Client: The target is the DUF6578 domain-containing protein from Campylobacter ureolyticus.

Target sequence: MKLKSLFDKESIFIYYESWEFDCCGKSFSVRDKIDWSVDLDIELKIDKFNIELYYDGHCRSISPYSLVGIVKSINKLYKDDNGNRLIKCCINTNGFEENYKDYRFFGYIVEIENFTLKECKE

Starting minibinder: NELYEMVEKIFLEILKGAKTKEEIIEAIRIARPVLSAIAKEKGLDMEEVRDIFNELVKEKLKQ

Here is the predicted structure of the unmutated complex.
Amino acid sequence: MKLKSLFDKESIFIYYESWEFDCCGKSFSVRDKIDWSVDLDIELKIDKFNIELYYDGHCRSISPYSLVGIVKSINKLYKDDNGNRLIKCCINTNGFEENYKDYRFFGYIVEIENFTLKECKE
Amino acid sequence: NELYEMVEKIFLEILKGAKTKEEIIEAIRIARPVLSAIAKEKGLDMEEVRDIFNELVKEKLKQ
Repeated sequence: MKLKSLFDKESIFIYYESWEFDCCGKSFSVRDKIDWSVDLDIELKIDKFNIELYYDGHCRSISPYSLVGIVKSINKLYKDDNGNRLIKCCINTNGFEENYKDYRFFGYIVEIENFTLKECKE
Repeated sequence: NELYEMVEKIFLEILKGAKTKEEIIEAIRIARPVLSAIAKEKGLDMEEVRDIFNELVKEKLKQ
């Protein structure tokens, strides 16, 4: 399939927005197996990360993709009022992440390896 | 901030009439793809639109 050939990489980056996690997310750690509903929408570059997917657990009816894989790395994304970014790696996630100084927490940049990405069209 | 005000206006219109937490969550689910479509149509910065949406949702869920 065209999508699978485009993502025939060793790992893939997912942006897990803080509101999704805080609402109904399950904590995860590096080396965990995940099975997430994801949205392939717009390629987004945040510093050195090329984001290919967004976590989309709340929009099941319009989330046509399923991602299964192993968490390789987790990075917390913070931004200040001027849009300056701060990225801090971590080993596990916690809900309701605290802000860091003048930076607000916006989500996790999650690297998934050994993954399967499936299109779930009707 | 013009972008913030635009995103907030659309967000509140979509949540209009949602009273229970279940109704609010469902409205938030609807609002995200609507805002994404509008941002694409108008050539807006998708990252910024999603960031504003993230903040609005978190604020709404505190209430």

Consultant: All structures and binding changes here come from a model that predicts and scores each variant's interface, so none is measured.

Client: What happens in the first step, with binder mutations R32K, E47A and K58L?

Consultant: Predicted binding is far weaker than at the start. On the target, R32 had paired with E17, E20 and D56, E47 with K79 and R85, and K58 had hydrogen-bonded to S18. The variant cannot be placed reliably, and no single mutation can be blamed.

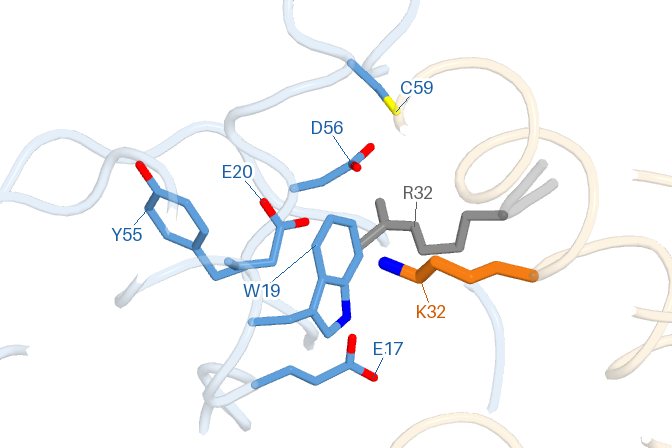
R32K near target E17, E20 and D56, with the old side chain gray, the new one orange and target residues blue. Dashes in these pictures mark polar contacts in a single prediction; only those that persist from model to model count as bonds in the text.

Client: And E55G, in helix 3?

Consultant: It ranks worse. Glycine gives up a salt bridge to target R104 and contact with F106, and may loosen the helix, though the new binding geometry is uncertain.

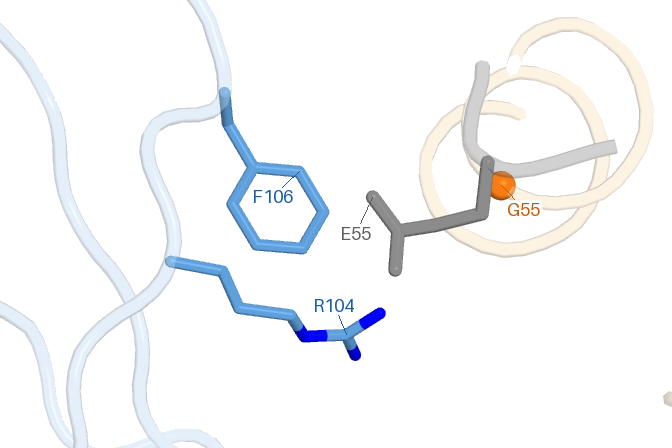
E55G beside target R104 and F106.

Client: What about P33K, in helix 2?

Consultant: Predicted binding is much stronger, making this the current lead. Proline rested against target I62, whereas lysine bonds to that residue's backbone and forms a salt bridge with D39. Both the charge pairing and the removal of a helix-straining proline plausibly help.

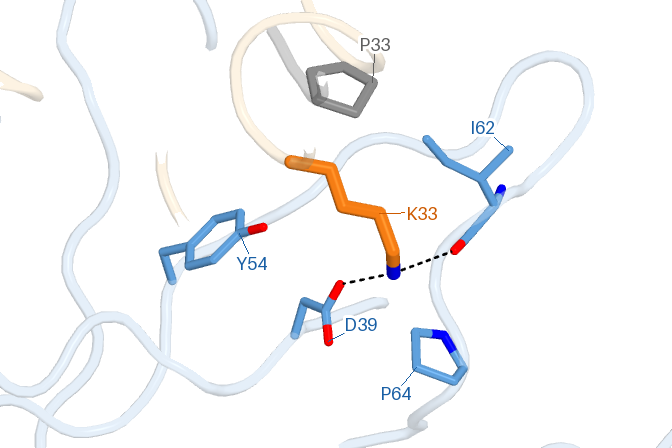
P33K with target D39, Y54 and I62.

Client: How do I25V, R32Y and D51W fare?

Consultant: They rank far worse than the current lead. I25 had touched target C23, while R32 and D51 had paired with the target's acidic cluster (E17, E20, D56) and K79, respectively. Neutral aromatics cannot replace those salt bridges, a possible cause, but the variant has no dependable pose.

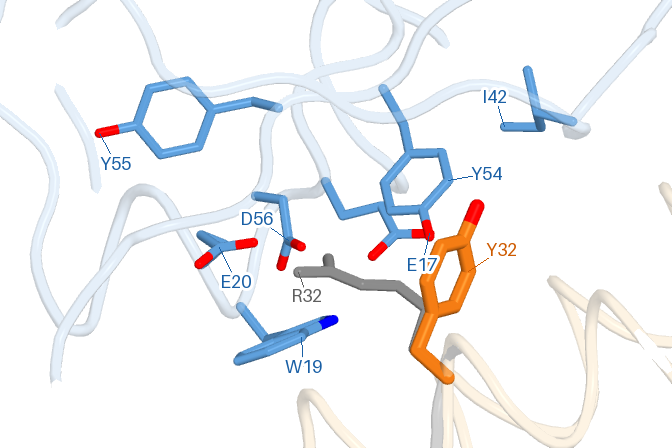
R32Y, overlaid on the earlier design's pose, near target E17, E20 and D56.

Client: What do R32E, R50Y and F53K do?

Consultant: The result is far inferior by the score. Binder E32 now faces the acidic cluster, which probably repels it. Y50 touches target E17 without arginine's salt bridge, and K53 pairs with E17 in place of phenylalanine's packing against target W19.

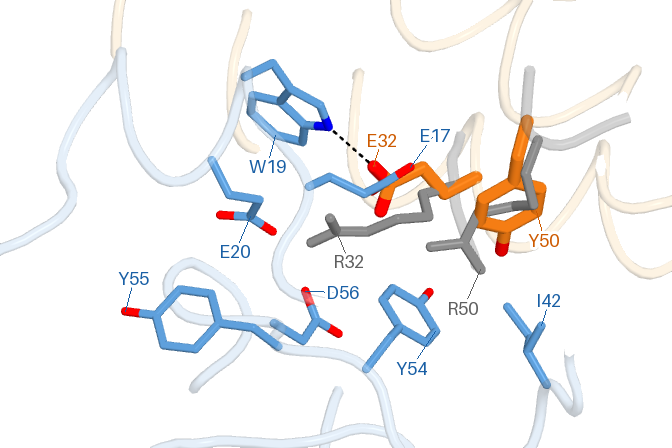
R32E and R50Y among target E17, E20, I42 and D56.

Client: And E47K alone?

Consultant: Predicted binding is much weaker. This helix 3 position still touches target L44, but its salt bridges to K79 and R85 vanish. Lysine instead puts positive charge beside R85, suggesting this patch needs an acid.

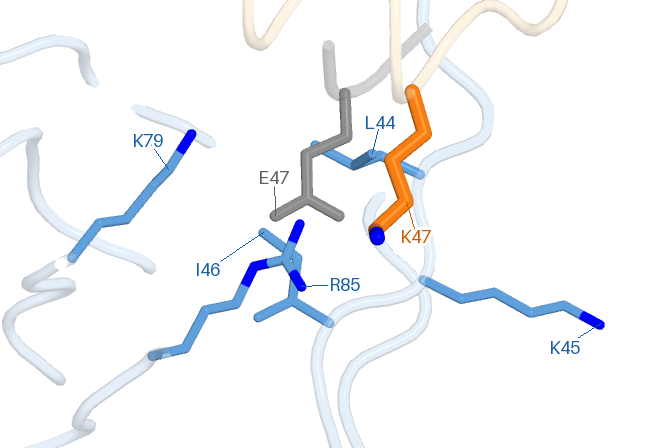
E47K near target L44, K79 and R85.

Client: Suppose the step is E8K, M46E and V57A?

Consultant: That ranks better, and all three join the current lead. Position 8, in helix 1, has no lasting target contact before or after. E46 loses methionine's packing against target I42 and L44, while A57 still touches target W19. Binder K33 gains a salt bridge to target D56, but the contacts do not clearly explain the improvement.

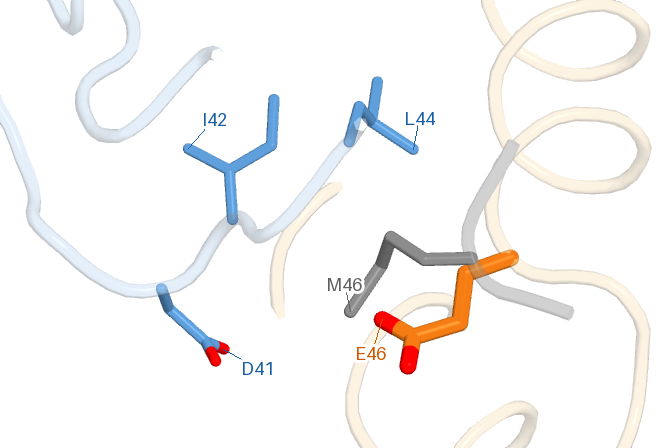
M46E with target D41, I42 and L44.

Client: What comes of R32V, K58L and L61I?

Consultant: They rank far worse. V32 no longer reaches the acidic cluster, and L58 stays against target W19 without lysine's hydrogen bonds to S18 and the F105 backbone. I61 preserves contact with target W19 and C23, so the polar losses seem the likelier cause.

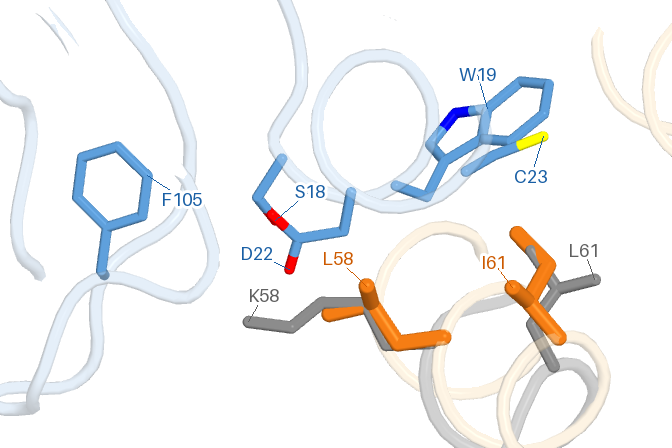
K58L and L61I near target S18, W19, C23 and F105.

Client: How does R50L compare?

Consultant: It is inferior by the score. From helix 3, arginine paired with target E17 and lay against I42 and Y54, while leucine only grazes E17. Binder R32 also loses its bridges to target E20 and D56, so R50 may support a wider network.

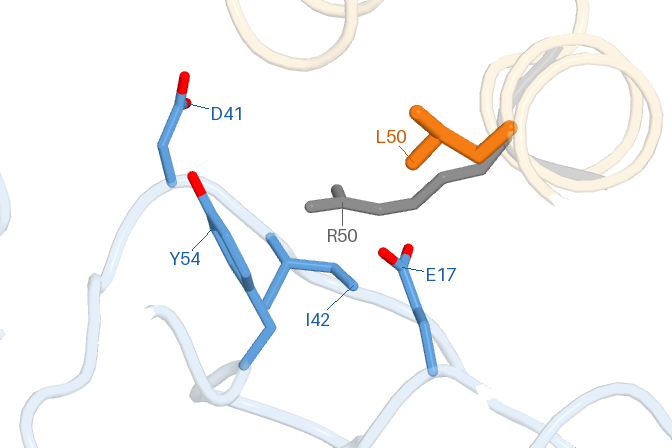
R50L beside target E17, I42 and Y54.

Client: And R32Y, K33R and S36K, all in helix 2?

Consultant: Predicted binding is far weaker. Y32 retains packing against target W19 and Y54 but trades its salt bridges for a hydrogen bond to E17. R33 loses lysine's pairing with target D39 and D56. K36 bridges to target D39 and D41, where serine hydrogen-bonded to D41, apparently too little compensation.

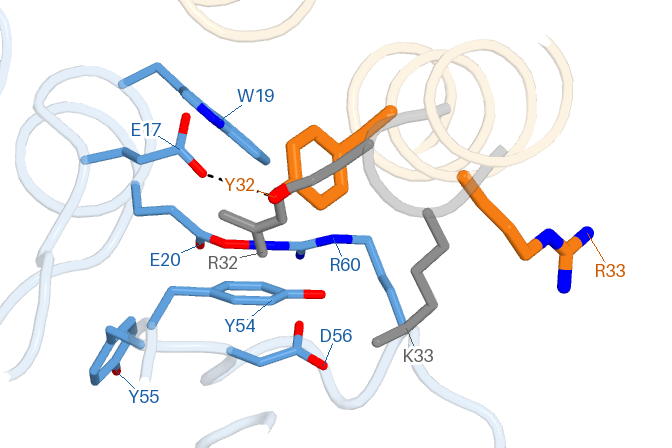
R32Y and K33R with target E17, W19, Y54 and R60.

Client: What about E47D?

Consultant: It ranks far worse. Aspartate keeps contact with target L44 and R85 but loses K79, and binder R50 lets go of target E17 and Y54. With charge unchanged, glutamate's extra reach appears to matter.

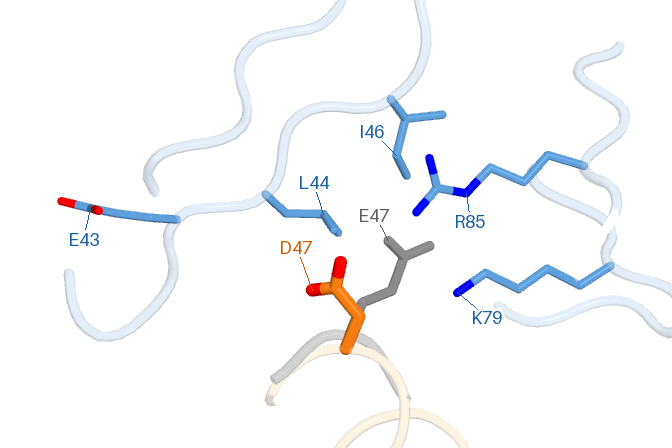
E47D near target L44, K79 and R85.

Client: Where do E26I, R29M and R50D land?

Consultant: They are much inferior by the score. Position 26 goes from marginal contact to none that persists. M29 stays against target H58 but lacks arginine's salt bridge to E20. D50 sets an acid beside target E17, probably turning attraction into repulsion.

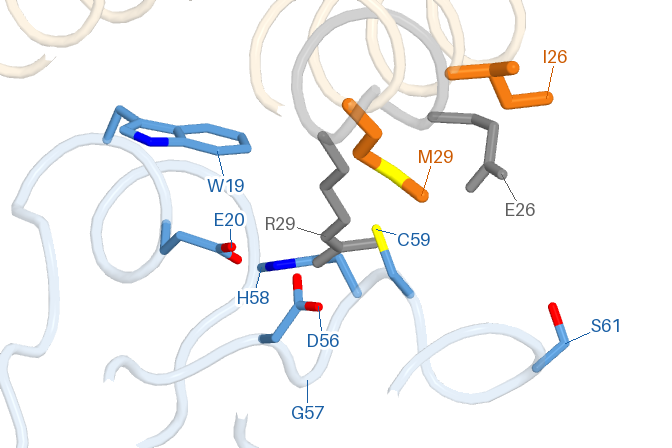
R29M and E26I with target E20, H58 and C59.

Client: What does N54S do?

Consultant: Predicted binding is about the same, and the current lead stays. Asparagine hydrogen-bonded to target S18 and the backbone of W19 and F106, while serine bonds to E17. The original bonds seem dispensable.

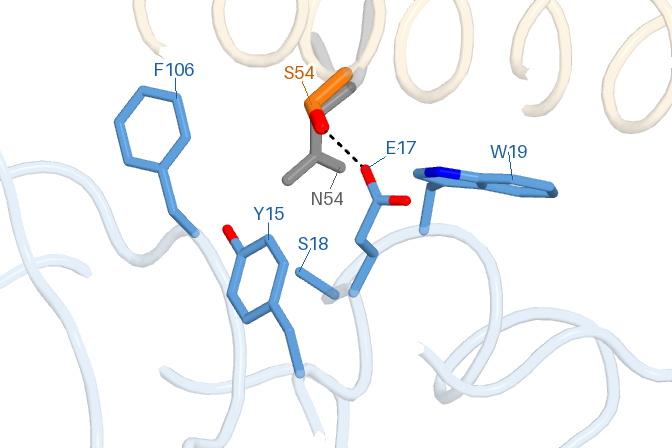
N54S among target E17, S18, W19 and F106.

Client: And K33M, F53K and E55D together?

Consultant: That step ranks far worse. M33 touches target I62 but forfeits the bridges to D39 and D56. K53 again exchanges aromatic packing on target W19 for pairing with E17. D55 holds target R104 but loses F106. Any of these could contribute.

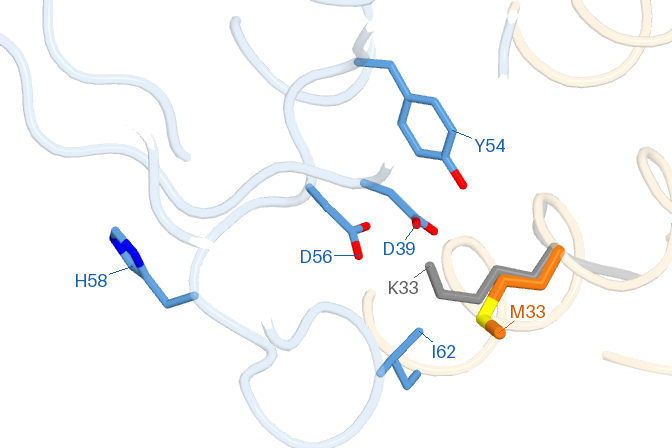
K33M near target D39, D56 and I62.

Client: How about N54A?

Consultant: It is roughly level by the score and is not kept. Alanine merely brushes target E17 and W19, with none of asparagine's side-chain hydrogen bonds. A well-connected residue can evidently add little to a prediction.

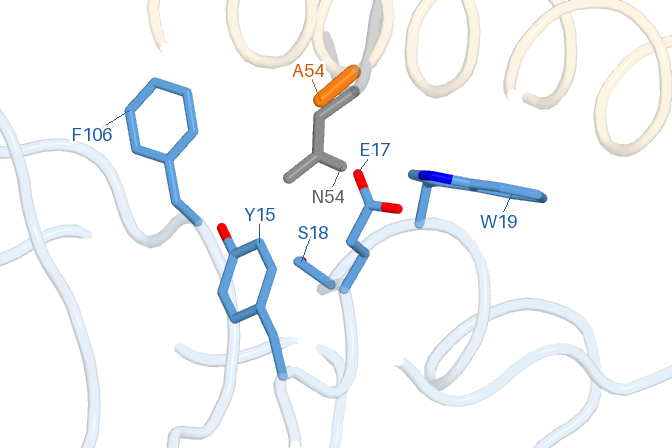
N54A beside target E17, S18, W19 and F106.

Client: What follows from K58T?

Consultant: Predicted binding is much weaker. Lysine stretched from helix 3 along target W19 to bond with S18 and the F105 backbone. Threonine hardly reaches this patch, so a long chain with a donor at its tip seems important.

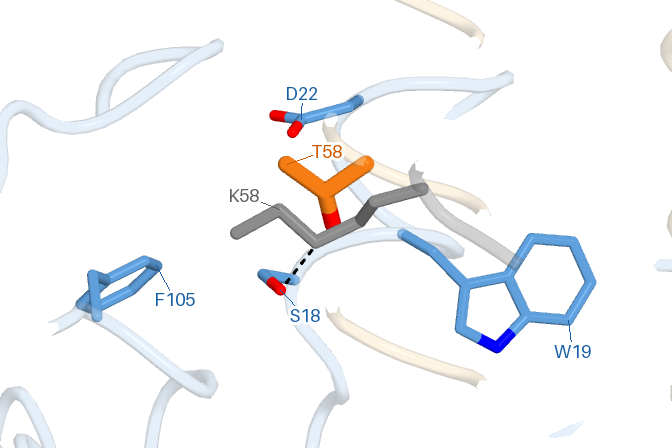
K58T with target S18, W19 and F105.

Client: And E26N, R50L and N54Q?

Consultant: They rank far worse. N26 remains peripheral, and Q54 hydrogen-bonds to target Y15 and the backbone of S18, W19 and F106. L50, however, loses target E17, I42 and Y54. R50L already hurt alone, but the contacts do not explain the larger drop here.

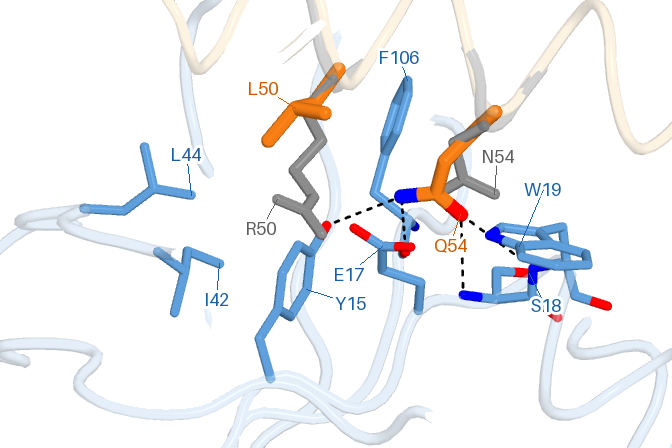
N54Q and R50L near target Y15, E17, W19 and F106.

Client: Which design is best overall?

Consultant: The one carrying P33K plus E8K, M46E and V57A, which ranks far better than the start and has a confidently predicted interface.

Final sequence: NELYEMVKKIFLEILKGAKTKEEIIEAIRIARKVLSAIAKEKGLDEEEVRDIFNELAKEKLKQ

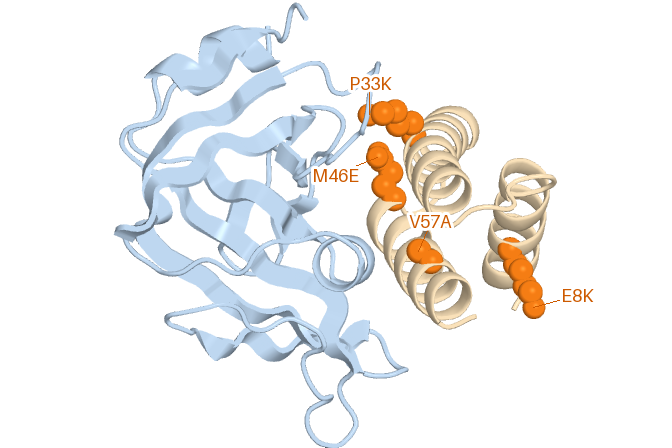
The final complex, with the target pale blue, the binder pale orange and side chains that differ from the start as orange spheres.

Client: What does this target want from a binder?

Consultant: The predictions favor long, complementary charged side chains on helices 2 and 3. Single mutations support lysine at 33 near target D39, arginine at 50 for target E17, and lysine at 58 for target S18 and F105. They also support glutamate at 47 for target K79 and R85, and at 55 for target R104.

Arginine at 32, facing the acidic cluster, looks central, although it only ever changes alongside other residues. The same caution applies to binder R29, D51 and F53, the last part of a nonpolar surface around target W19. Position 54 tolerates serine or alanine.

The predictions argue against proline at 33, glycine at 55, like charges facing either charged patch, and shorter side chains at 47, 50 or 58.